# Designing a minibinder against a glycosyltransferase 2-like domain-containing protein

Our target was a glycosyltransferase 2-like domain-containing protein from the Patescibacteria group.

Here is the target sequence, which may be a single domain: MIKRANISVIIPIFNEEKTIGDVIKIVGSWPMQPEIVVVDDGSTDGSDLVVWDLGVNIRFVKLKQNHGKGWALAQGIKESGGEVLMFLDGDIVGLTHKDLEKLIAPILNNRVDMVLGAVRFLRFKLLGPVPAISGVRVVLRKNVDSHFETMKTTGYGVEMLLNKIHANLRVMTVDLPTVYIVDKLKKQSIGVALTSYIKEWEEVGKQILAGWKT

And here is the starting minibinder: MKKAIDRGRTVYVETDPDDPDKITTYYIEQPDGRFSTIYLKVIDDDGNPVEVIDHLKPEDIDEE

The predicted pose of the binder on its target:
């Protein structure tokens, strides 16, 4: 009875008109039929036009200005109803229903409290995945709901906050070998900045990397 | 449910019963005749809902 409403997919976007359509279509055609919450973090391109034309039922949350991914995720969580939250980036390609099943199954089977999707970088295919900074995640609402205000202020550090929240919880990484982030100059710059922030969150990053290797 | 023209496309909208100028839902007819539903919320810098729709003006909405 509550199975369909139990999962919310939250997709924060900022100027992702070229990639967002395919992400939403794959989620919208997924037999699980989750709630789909798209959070537009102040886009200035045609991202909303793409969303309007997809023929998919969506909760669309439009922020008037860009505030950063943490703010967008916080608002998306607030506007969603699912007990299981799936975060997807709007700038990935190659996502399949099989990938969605791999991401969701460990949570639904009560094996872990967070799943990290290990995705790759399209521009740098020889660089392996870096799960610690992945925006592709599945979490339980009960573990993140109390962090709304902190999440609003992390800006582009929200992945590190999520790592910290789950430091003493069960975490799993699943490999998504055909899923790639479409690298933009801004994304490359953010990647470099996040490498610096990993040192600040060192203990949580070690836990995630250790799980990935084993 | 009200009819509107949004960027050259016919759409149907629902408005807030307490504020008929505040659009809360779009029903968008697709080329194959199906309708998709967009539940819209616009959020200001403080996290509060606001009513500004920058691509659809009140005069573009037909009253029933």
């Amino acid at each position: 009875m509550i199975k369909r409403a139990n999962i919310s997919v939250i997709i924060p976007i900022f100027n992702e008109e070229k990639t967002i359509g395919d992400v939403i279509k794959i989620v919208g055609s997924w037999p699980m039929q989750p709630e789909i919450v798209v959070v537009d973090d102040g886009s200035t391109d045609g991202s909303d036009l793409v969303v309007w034309d997809l023929g998919v039922n969506i909760r669309f949350v439009k922020l008037k200005q860009n505030h950063g991914k943490g703010w967008a995720l916080a608002q998306g969580i607030k506007e969603s109803g699912g007990e299981v939250l799936m975060f997807l980036d709007g700038d990935i390609v190659g996502l399949t229903h099989k990938d969605l099943e791999k991401l969701i199954a460990p949570i639904l089977n009560n094996r872990v409290d967070m799943v990290l999707g290990a995705v790759r970088f399209l521009r740098f295919k020889l660089l392996g995945p870096v799960p610690a900074i992945s925006g592709v995640r599945v979490v339980l609402r009960k573990n993140v709901d109390s962090h709304f205000e902190t999440m609003k202020t992390t800006g582009y550090g929200v992945e590190m906050l999520l790592n910290k929240i789950h430091a003493n919880l069960r975490v799993m990484t699943v490999d998504l070998p055909t899923v790639y982030i479409v690298d933009k100059l801004k994304k490359q710059s953010i990647g470099v900045a996040l490498t610096s922030y990993i040192k600040e969150w060192e203990e949580v990053g070690k836990q995630i990397l250790a799980g990935w290797k084993t | 449910m009200k009819k509107a023209i949004d960027r050259g496309r016919t759409v149907y909208v629902e408005t807030d019963p307490d504020d008929p100028d505040k659009i809360t839902t779009y029903y968008i007819e697709q080329p194959d005749g199906r309708f998709s539903t967009i539940y819209l919320k616009v959020i200001d810098d403080d996290g509060n809902p606001v009513e500004v729709i920058d691509h659809l003006k009140p005069e573009d909405i037909d009253e029933e």

None of these binders was made or tested, and every structure and binding effect is a prediction.

## The binder's fourth strand and nearby loops

The first variant carried two mutations in the binder, Tyr39→Phe and Glu63→Asp, and it was predicted to bind about as tightly as the start. Position 39 sat on the binder's fourth strand, hydrogen bonding backbone to backbone with the target's Ile58 and Phe60 and resting against its Arg59. Phenylalanine, which lacks only the hydroxyl, kept all of that. Binder position 63, in a loop, made no lasting contact with either acid. The starting design remained the parent, by which I mean the best design so far.

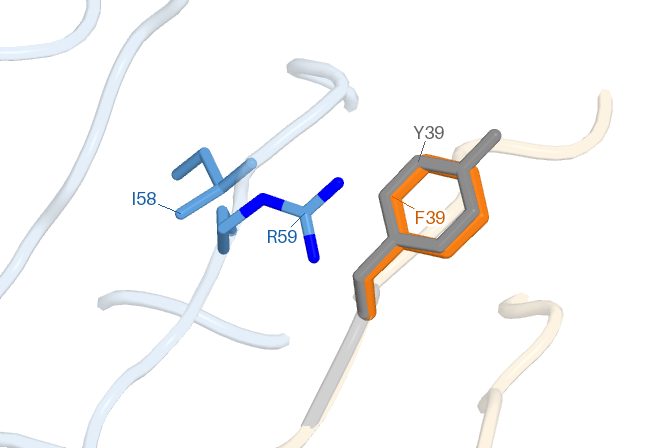
Tyr39→Phe beside the target's Ile58 and Arg59, with the old side chain in gray, the new one in orange and target residues in blue. In every panel, a dashed line is a polar contact in that particular model; the discussion ignores those that don't recur across predictions.

Under Leu40→Ala, one step along the strand, the modelled interface became weaker, and the mutation was dropped. Both leucine and alanine only grazed the target's Phe60, so the contacts did not explain the loss. Leucine may have supported the binder's own packing in a way that a methyl group could not.

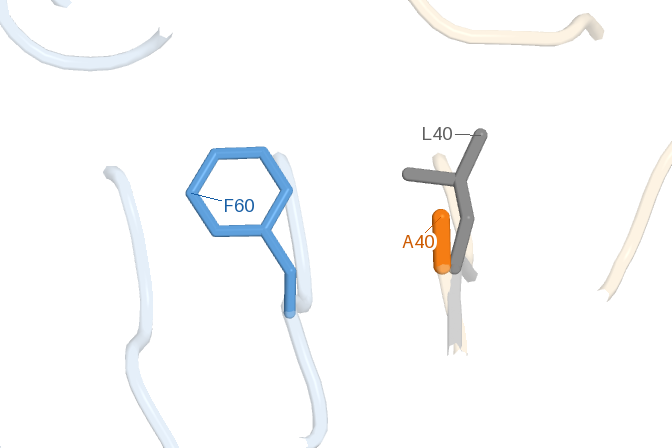
Leu40→Ala near the target's Phe60.

Then came Tyr39→Phe by itself, and predicted affinity stayed level with the parent's. The backbone bonds to the target's Ile58 and Phe60 held, and the ring still lay against its Arg59. I take this to mean that the hydroxyl contributed little. With nothing gained, tyrosine stayed.

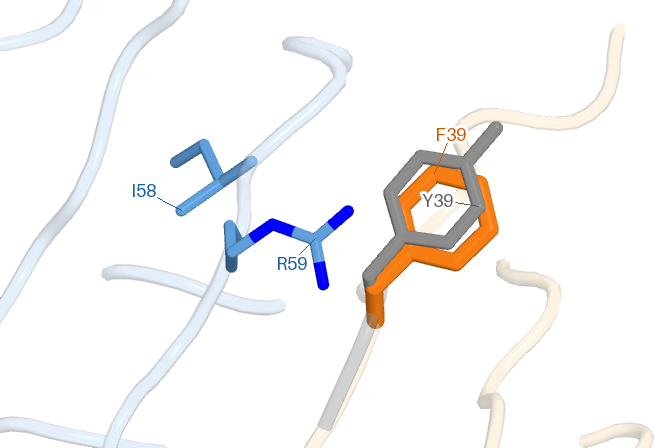
Tyr39→Phe with the target's Ile58 and Arg59.

Asp46→Leu left the binder's expected grip on the target about the same. This loop position just brushed the target's Trp71, and trading a charge for a hydrophobic side chain did not turn that into real packing. Elsewhere, the binder's Arg34 lost its hydrogen bond to the backbone of the target's Gly55, at no evident net cost. The parent was retained.

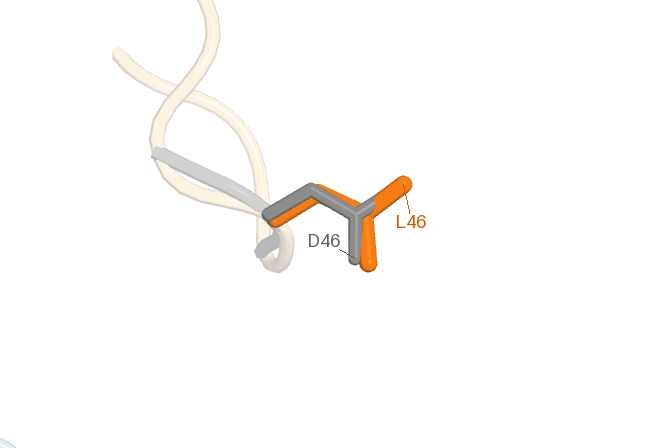
Asp46→Leu, with no target residue near enough to be drawn.

With Leu40→Met, the computed interface grew weaker. Yet the longer, more flexible methionine packed against the target's Phe60 and Lys62, where leucine had hardly reached Phe60, and the binder's Asp54 gained a salt bridge to that same lysine. So notice that added contacts need not make a better design. Perhaps branched leucine suited this parent's fold better than either replacement, and it stayed in place.

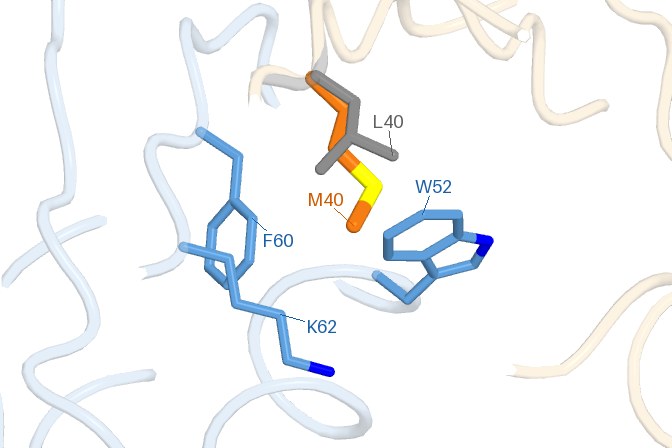
Leu40→Met among the target's Trp52, Phe60 and Lys62.

## The target's edge strand and neighbouring helix

For Ile53→Pro, predicted affinity showed a large improvement over the parent. Isoleucine had made no stable contact from this loop, whereas proline settled against the target's Lys62. Proline's ring restricts the backbone, so it may have held the loop in a shape that fitted the target.

Things also shifted along the target's helix. The binder's Asp6 gained a hydrogen bond to the target's Trp52, although it came close to the like charge of the target's Asp53. The binder's Arg7 left the target's Asp48 and Leu49 and formed a salt bridge with that same Asp53. This variant became the parent.

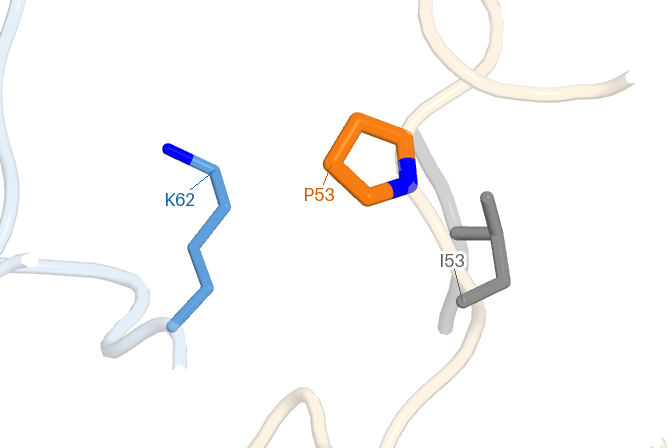
Ile53→Pro next to the target's Lys62.

Tyr39→Glu and Leu40→Phe, made together, were predicted to leave the binder holding on less tightly. Glutamate kept the backbone pairing, formed a salt bridge with the target's Arg59 and reached the target's Ile2. Phenylalanine lay against the target's Trp52 and Phe60, as leucine did in this parent. Meanwhile, the binder's Asp6 lost its hydrogen bond, and its Ile43 came away from the target's Leu63 and Gln75. This variant could not tell us which mutation was responsible, and neither was kept.

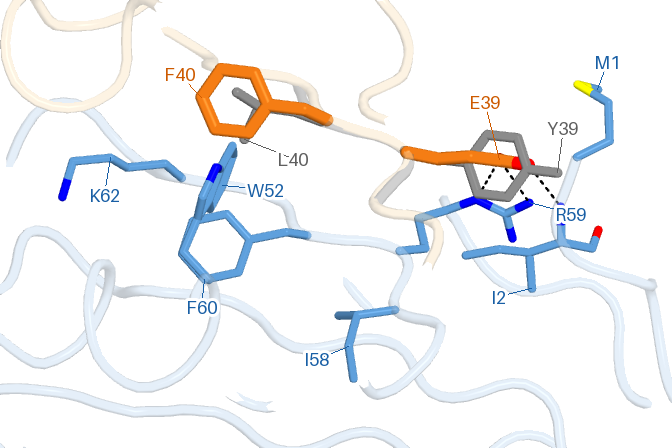
Tyr39→Glu and Leu40→Phe amid target residues including Ile2, Trp52, Arg59 and Phe60.

Under Arg9→Lys, on the binder's second strand, the predicted interface weakened. Arginine had formed a salt bridge with the target's Asp53, and lysine scarcely reached it despite having the same charge. Arginine's length and broad guanidinium group probably mattered here, although the binder's Leu56 also lost its contact with the target's Leu49. Arg9 stayed.

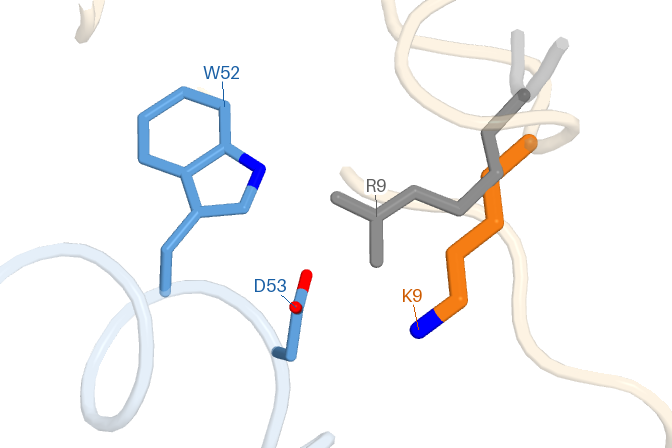
Arg9→Lys near the target's Trp52 and Asp53.

With Tyr26→Ile and Leu56→Arg, computed affinity fell far below the parent's. On the third strand, isoleucine still touched the target's Trp52, as tyrosine had. In the loop, leucine had covered the target's Asp48, Leu49 and Trp52, but arginine found no lasting partner, even with that aspartate available. The binder's His55 also let go of the target's Asp48, and the binder's Asp6 lost its hydrogen bond. I suspect that a charged side chain suited this largely hydrophobic patch poorly, but neither mutation was tried alone. Both were discarded.

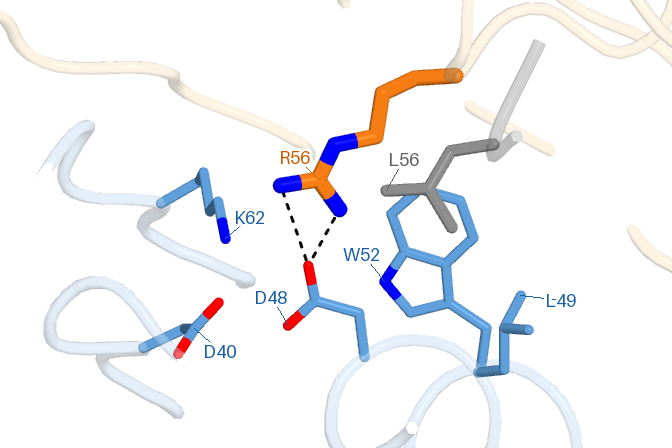
Leu56→Arg with target residues including Asp48, Leu49 and Trp52.

Tyr39→Phe came up again, now on the Pro53 parent, and the binder was expected to bind about as tightly as before. The ring still met the target's Arg59, and the backbone still paired with the target's Ile58 and Phe60. The hydroxyl looked dispensable in this setting too, and the parent stood.

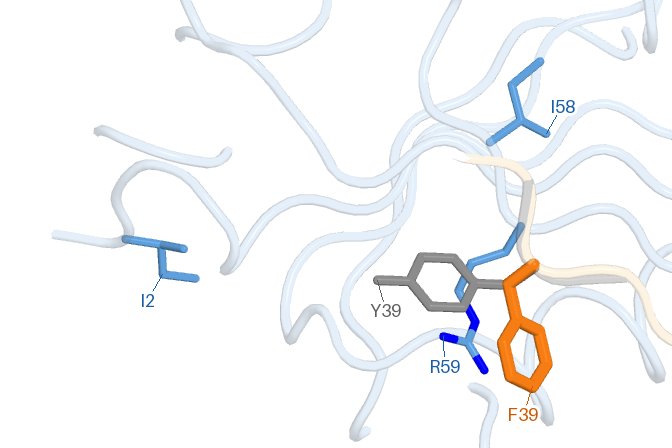
Tyr39→Phe alongside the target's Ile2, Ile58 and Arg59.

Under the charge reversal Arg7→Asp, the modelled interface became weaker. This loop arginine had paired with the target's Asp53, whereas aspartate held on to nothing. The binder's Asp6 also lost its bond to the target's Trp52, and the binder's Leu56 slipped off the target's Leu49. Another negative charge was probably unwelcome beside an acidic helix. Arginine was retained.

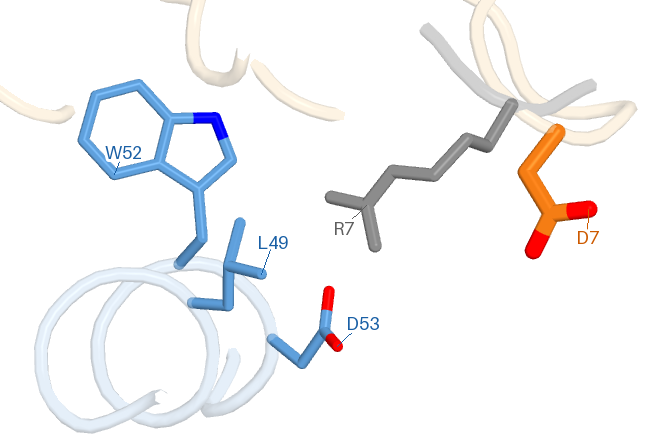
Arg7→Asp near the target's Leu49, Trp52 and Asp53.

## The paired strands and an outlying loop

For Ile43→Leu, predicted affinity showed no real departure from the parent's. Both isomers, sitting on the fourth strand, made backbone hydrogen bonds with the target's Lys62 and Lys64 and nestled against its Val61 and Leu63. Leucine gave up a contact with the target's Gln75, but the site apparently tolerated either branching pattern. Isoleucine stayed.

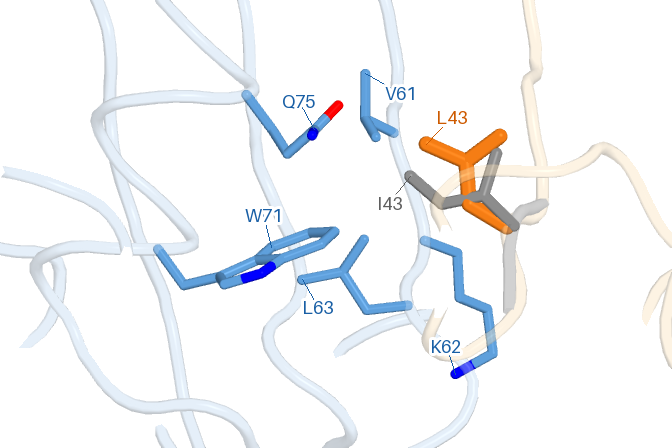
Ile43→Leu among the target's Val61, Lys62, Leu63, Trp71 and Gln75.

Asp21→Asn left predicted binding about as tight as it had been. Neither side chain engaged the target consistently from this loop, so removing the charge presumably had little to act on. The mutation was not carried forward.

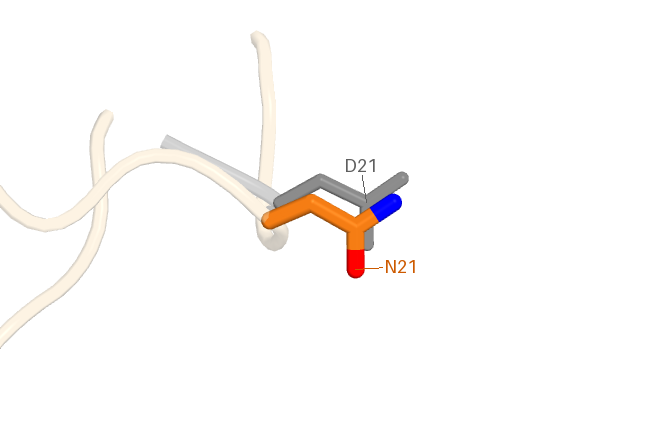
Asp21→Asn, with no target residue close enough to appear.

When Tyr39→Phe and Ile43→Leu were combined, the computed interface became neither appreciably stronger nor weaker. Each behaved as it had alone. Both positions kept their backbone bonds, phenylalanine leaned on the target's Arg59, and leucine met the target's Val61 and Leu63 but not its Gln75. Two conservative mutations added up to no benefit, and the parent was unchanged.

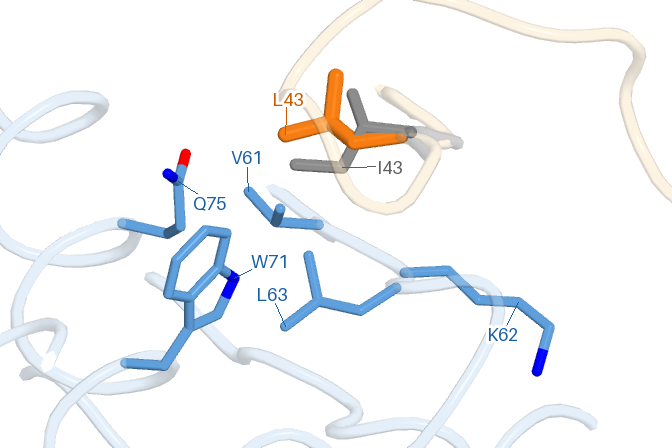
Ile43→Leu in the double variant, with the target's Val61, Lys62, Leu63, Trp71 and Gln75.

## Around the target's Trp52, Asp48 and Arg59

Asp6→Phe came together with Leu40→Ala, and predicted affinity improved over the parent's. On the first strand, aspartate had hydrogen bonded to the target's Trp52 while sitting near the target's negatively charged Asp53. Phenylalanine removed that pairing of like charges and packed against the tryptophan. Alanine still touched the target's Trp52 but no longer its Phe60. Elsewhere in the binder, Arg7 replaced Leu56 against the target's Leu49, and Arg9 lost its salt bridge.

It is tempting to credit the phenylalanine, since you will recall that Leu40→Ala had done worse alone. But that was in a different parent, so we cannot divide the credit. Both mutations went forward as the new parent.

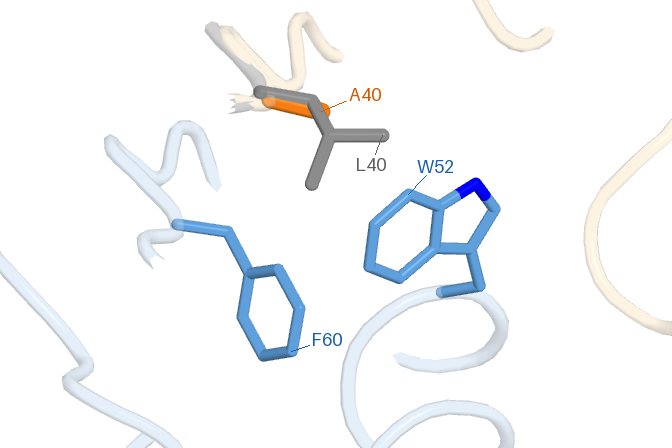
Leu40→Ala beside the target's Trp52 and Phe60.

Phe6→Ile with Arg7→Lys left the binder predicted to bind far less tightly. Isoleucine lost the contact that the aromatic ring had made with the target's Trp52. Lysine stayed against the target's Leu49 but did not bridge to its Asp53. The binder's Arg9 regained its own bridge, and its Ile38 met the target's Ile58, without making up the difference. Preserving hydrophobicity and charge was apparently not enough, though the two effects could not be separated. Neither mutation was kept.

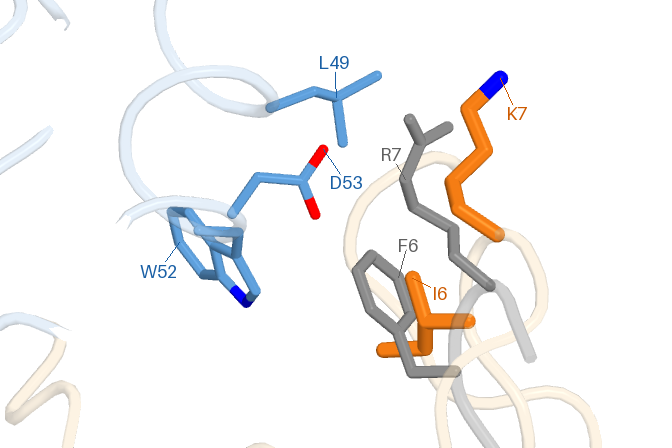
Phe6→Ile and Arg7→Lys with the target's Leu49, Trp52 and Asp53.

Under His55→Phe, the modelled interface became much weaker. From this loop, both rings rested against the target's Asp48 and Leu49, but only histidine could hydrogen bond to the aspartate. The binder's Leu56 also lost contact with that residue. The likely lesson is that a carboxylate covered by the binder needed a polar partner. Histidine stayed.

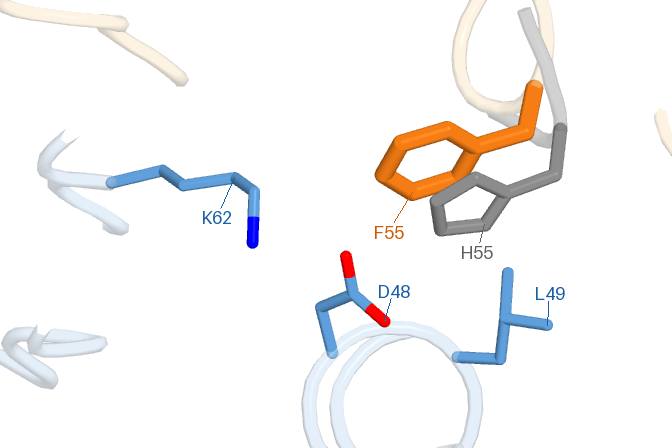
His55→Phe near the target's Asp48, Leu49 and Lys62.

For Tyr39→Glu on its own, predicted affinity declined from the parent's. Glutamate kept the backbone bonds to the target's Ile58 and Phe60, still touched its Arg59 and even added a salt bridge there, so the contacts alone did not account for the result. Aromatic residues generally favor strands more than glutamate does, and a salt bridge may not repay the cost of shedding water. Either idea would fit the tolerance for phenylalanine here. Tyrosine was kept.

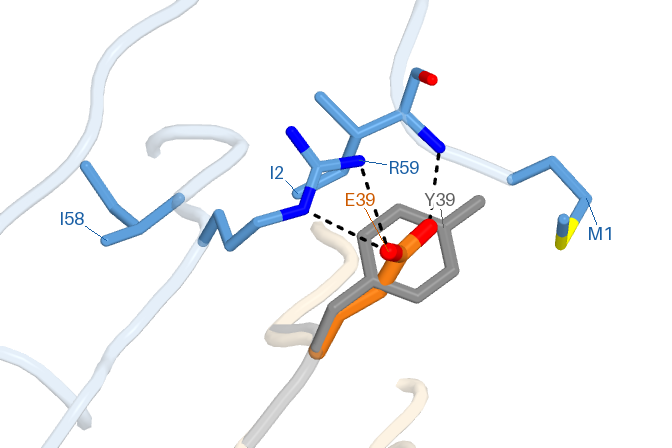
Tyr39→Glu with the target's Met1, Ile2, Ile58 and Arg59.

## The whole interface

That brings us to the best design, which carried Asp6→Phe, Leu40→Ala and Ile53→Pro. It was predicted to bind far better than the start, and its interface was modelled with confidence.

Here is its sequence: MKKAIFRGRTVYVETDPDDPDKITTYYIEQPDGRFSTIYAKVIDDDGNPVEVPDHLKPEDIDEE

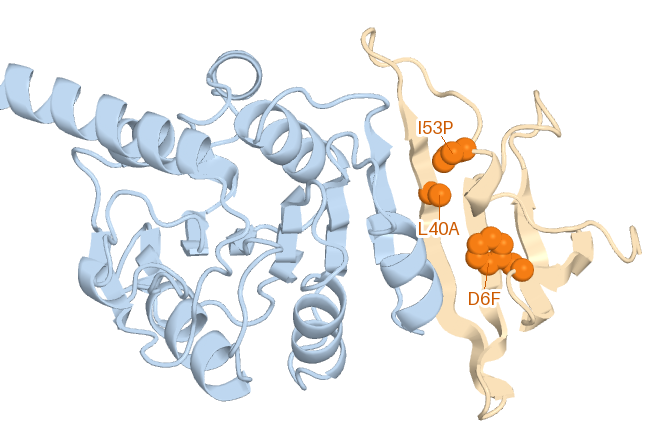
The whole final complex, with the target in pale blue, the binder in pale orange and the side chains that differ from the start as orange spheres.

So what did this target want from a binder? The predictions favored a strand laid along the target's own, with binder positions 37, 39, 41 and 43 making backbone hydrogen bonds from the target's Asn57 to its Lys64. Either tyrosine or phenylalanine served at 39, and either isoleucine or leucine at 43. The binder's Lys41, never varied, added a salt bridge to the target's Glu79.

They also favored hydrophobic cover for the target's Trp52, supplied by the binder's Phe6, Tyr26, Ile28, Ile38, Ala40 and Leu56. Position 40 calls for care, since alanine came out ahead only alongside Phe6 and Pro53. In the binder's loops, they favored proline at 53 against the target's Lys62, arginine at 7 for the target's Asp53, and a hydrogen-bonding histidine at 55 for the target's Asp48.

As for what to avoid in the binder, the predictions went against aspartate at 7, glutamate at 39, methionine at 40, phenylalanine at 55, and lysine in place of a salt-bridging arginine at 9. On the less certain evidence of paired mutations, they also discouraged isoleucine at 6 with lysine at 7, and isoleucine at 26 with arginine at 56.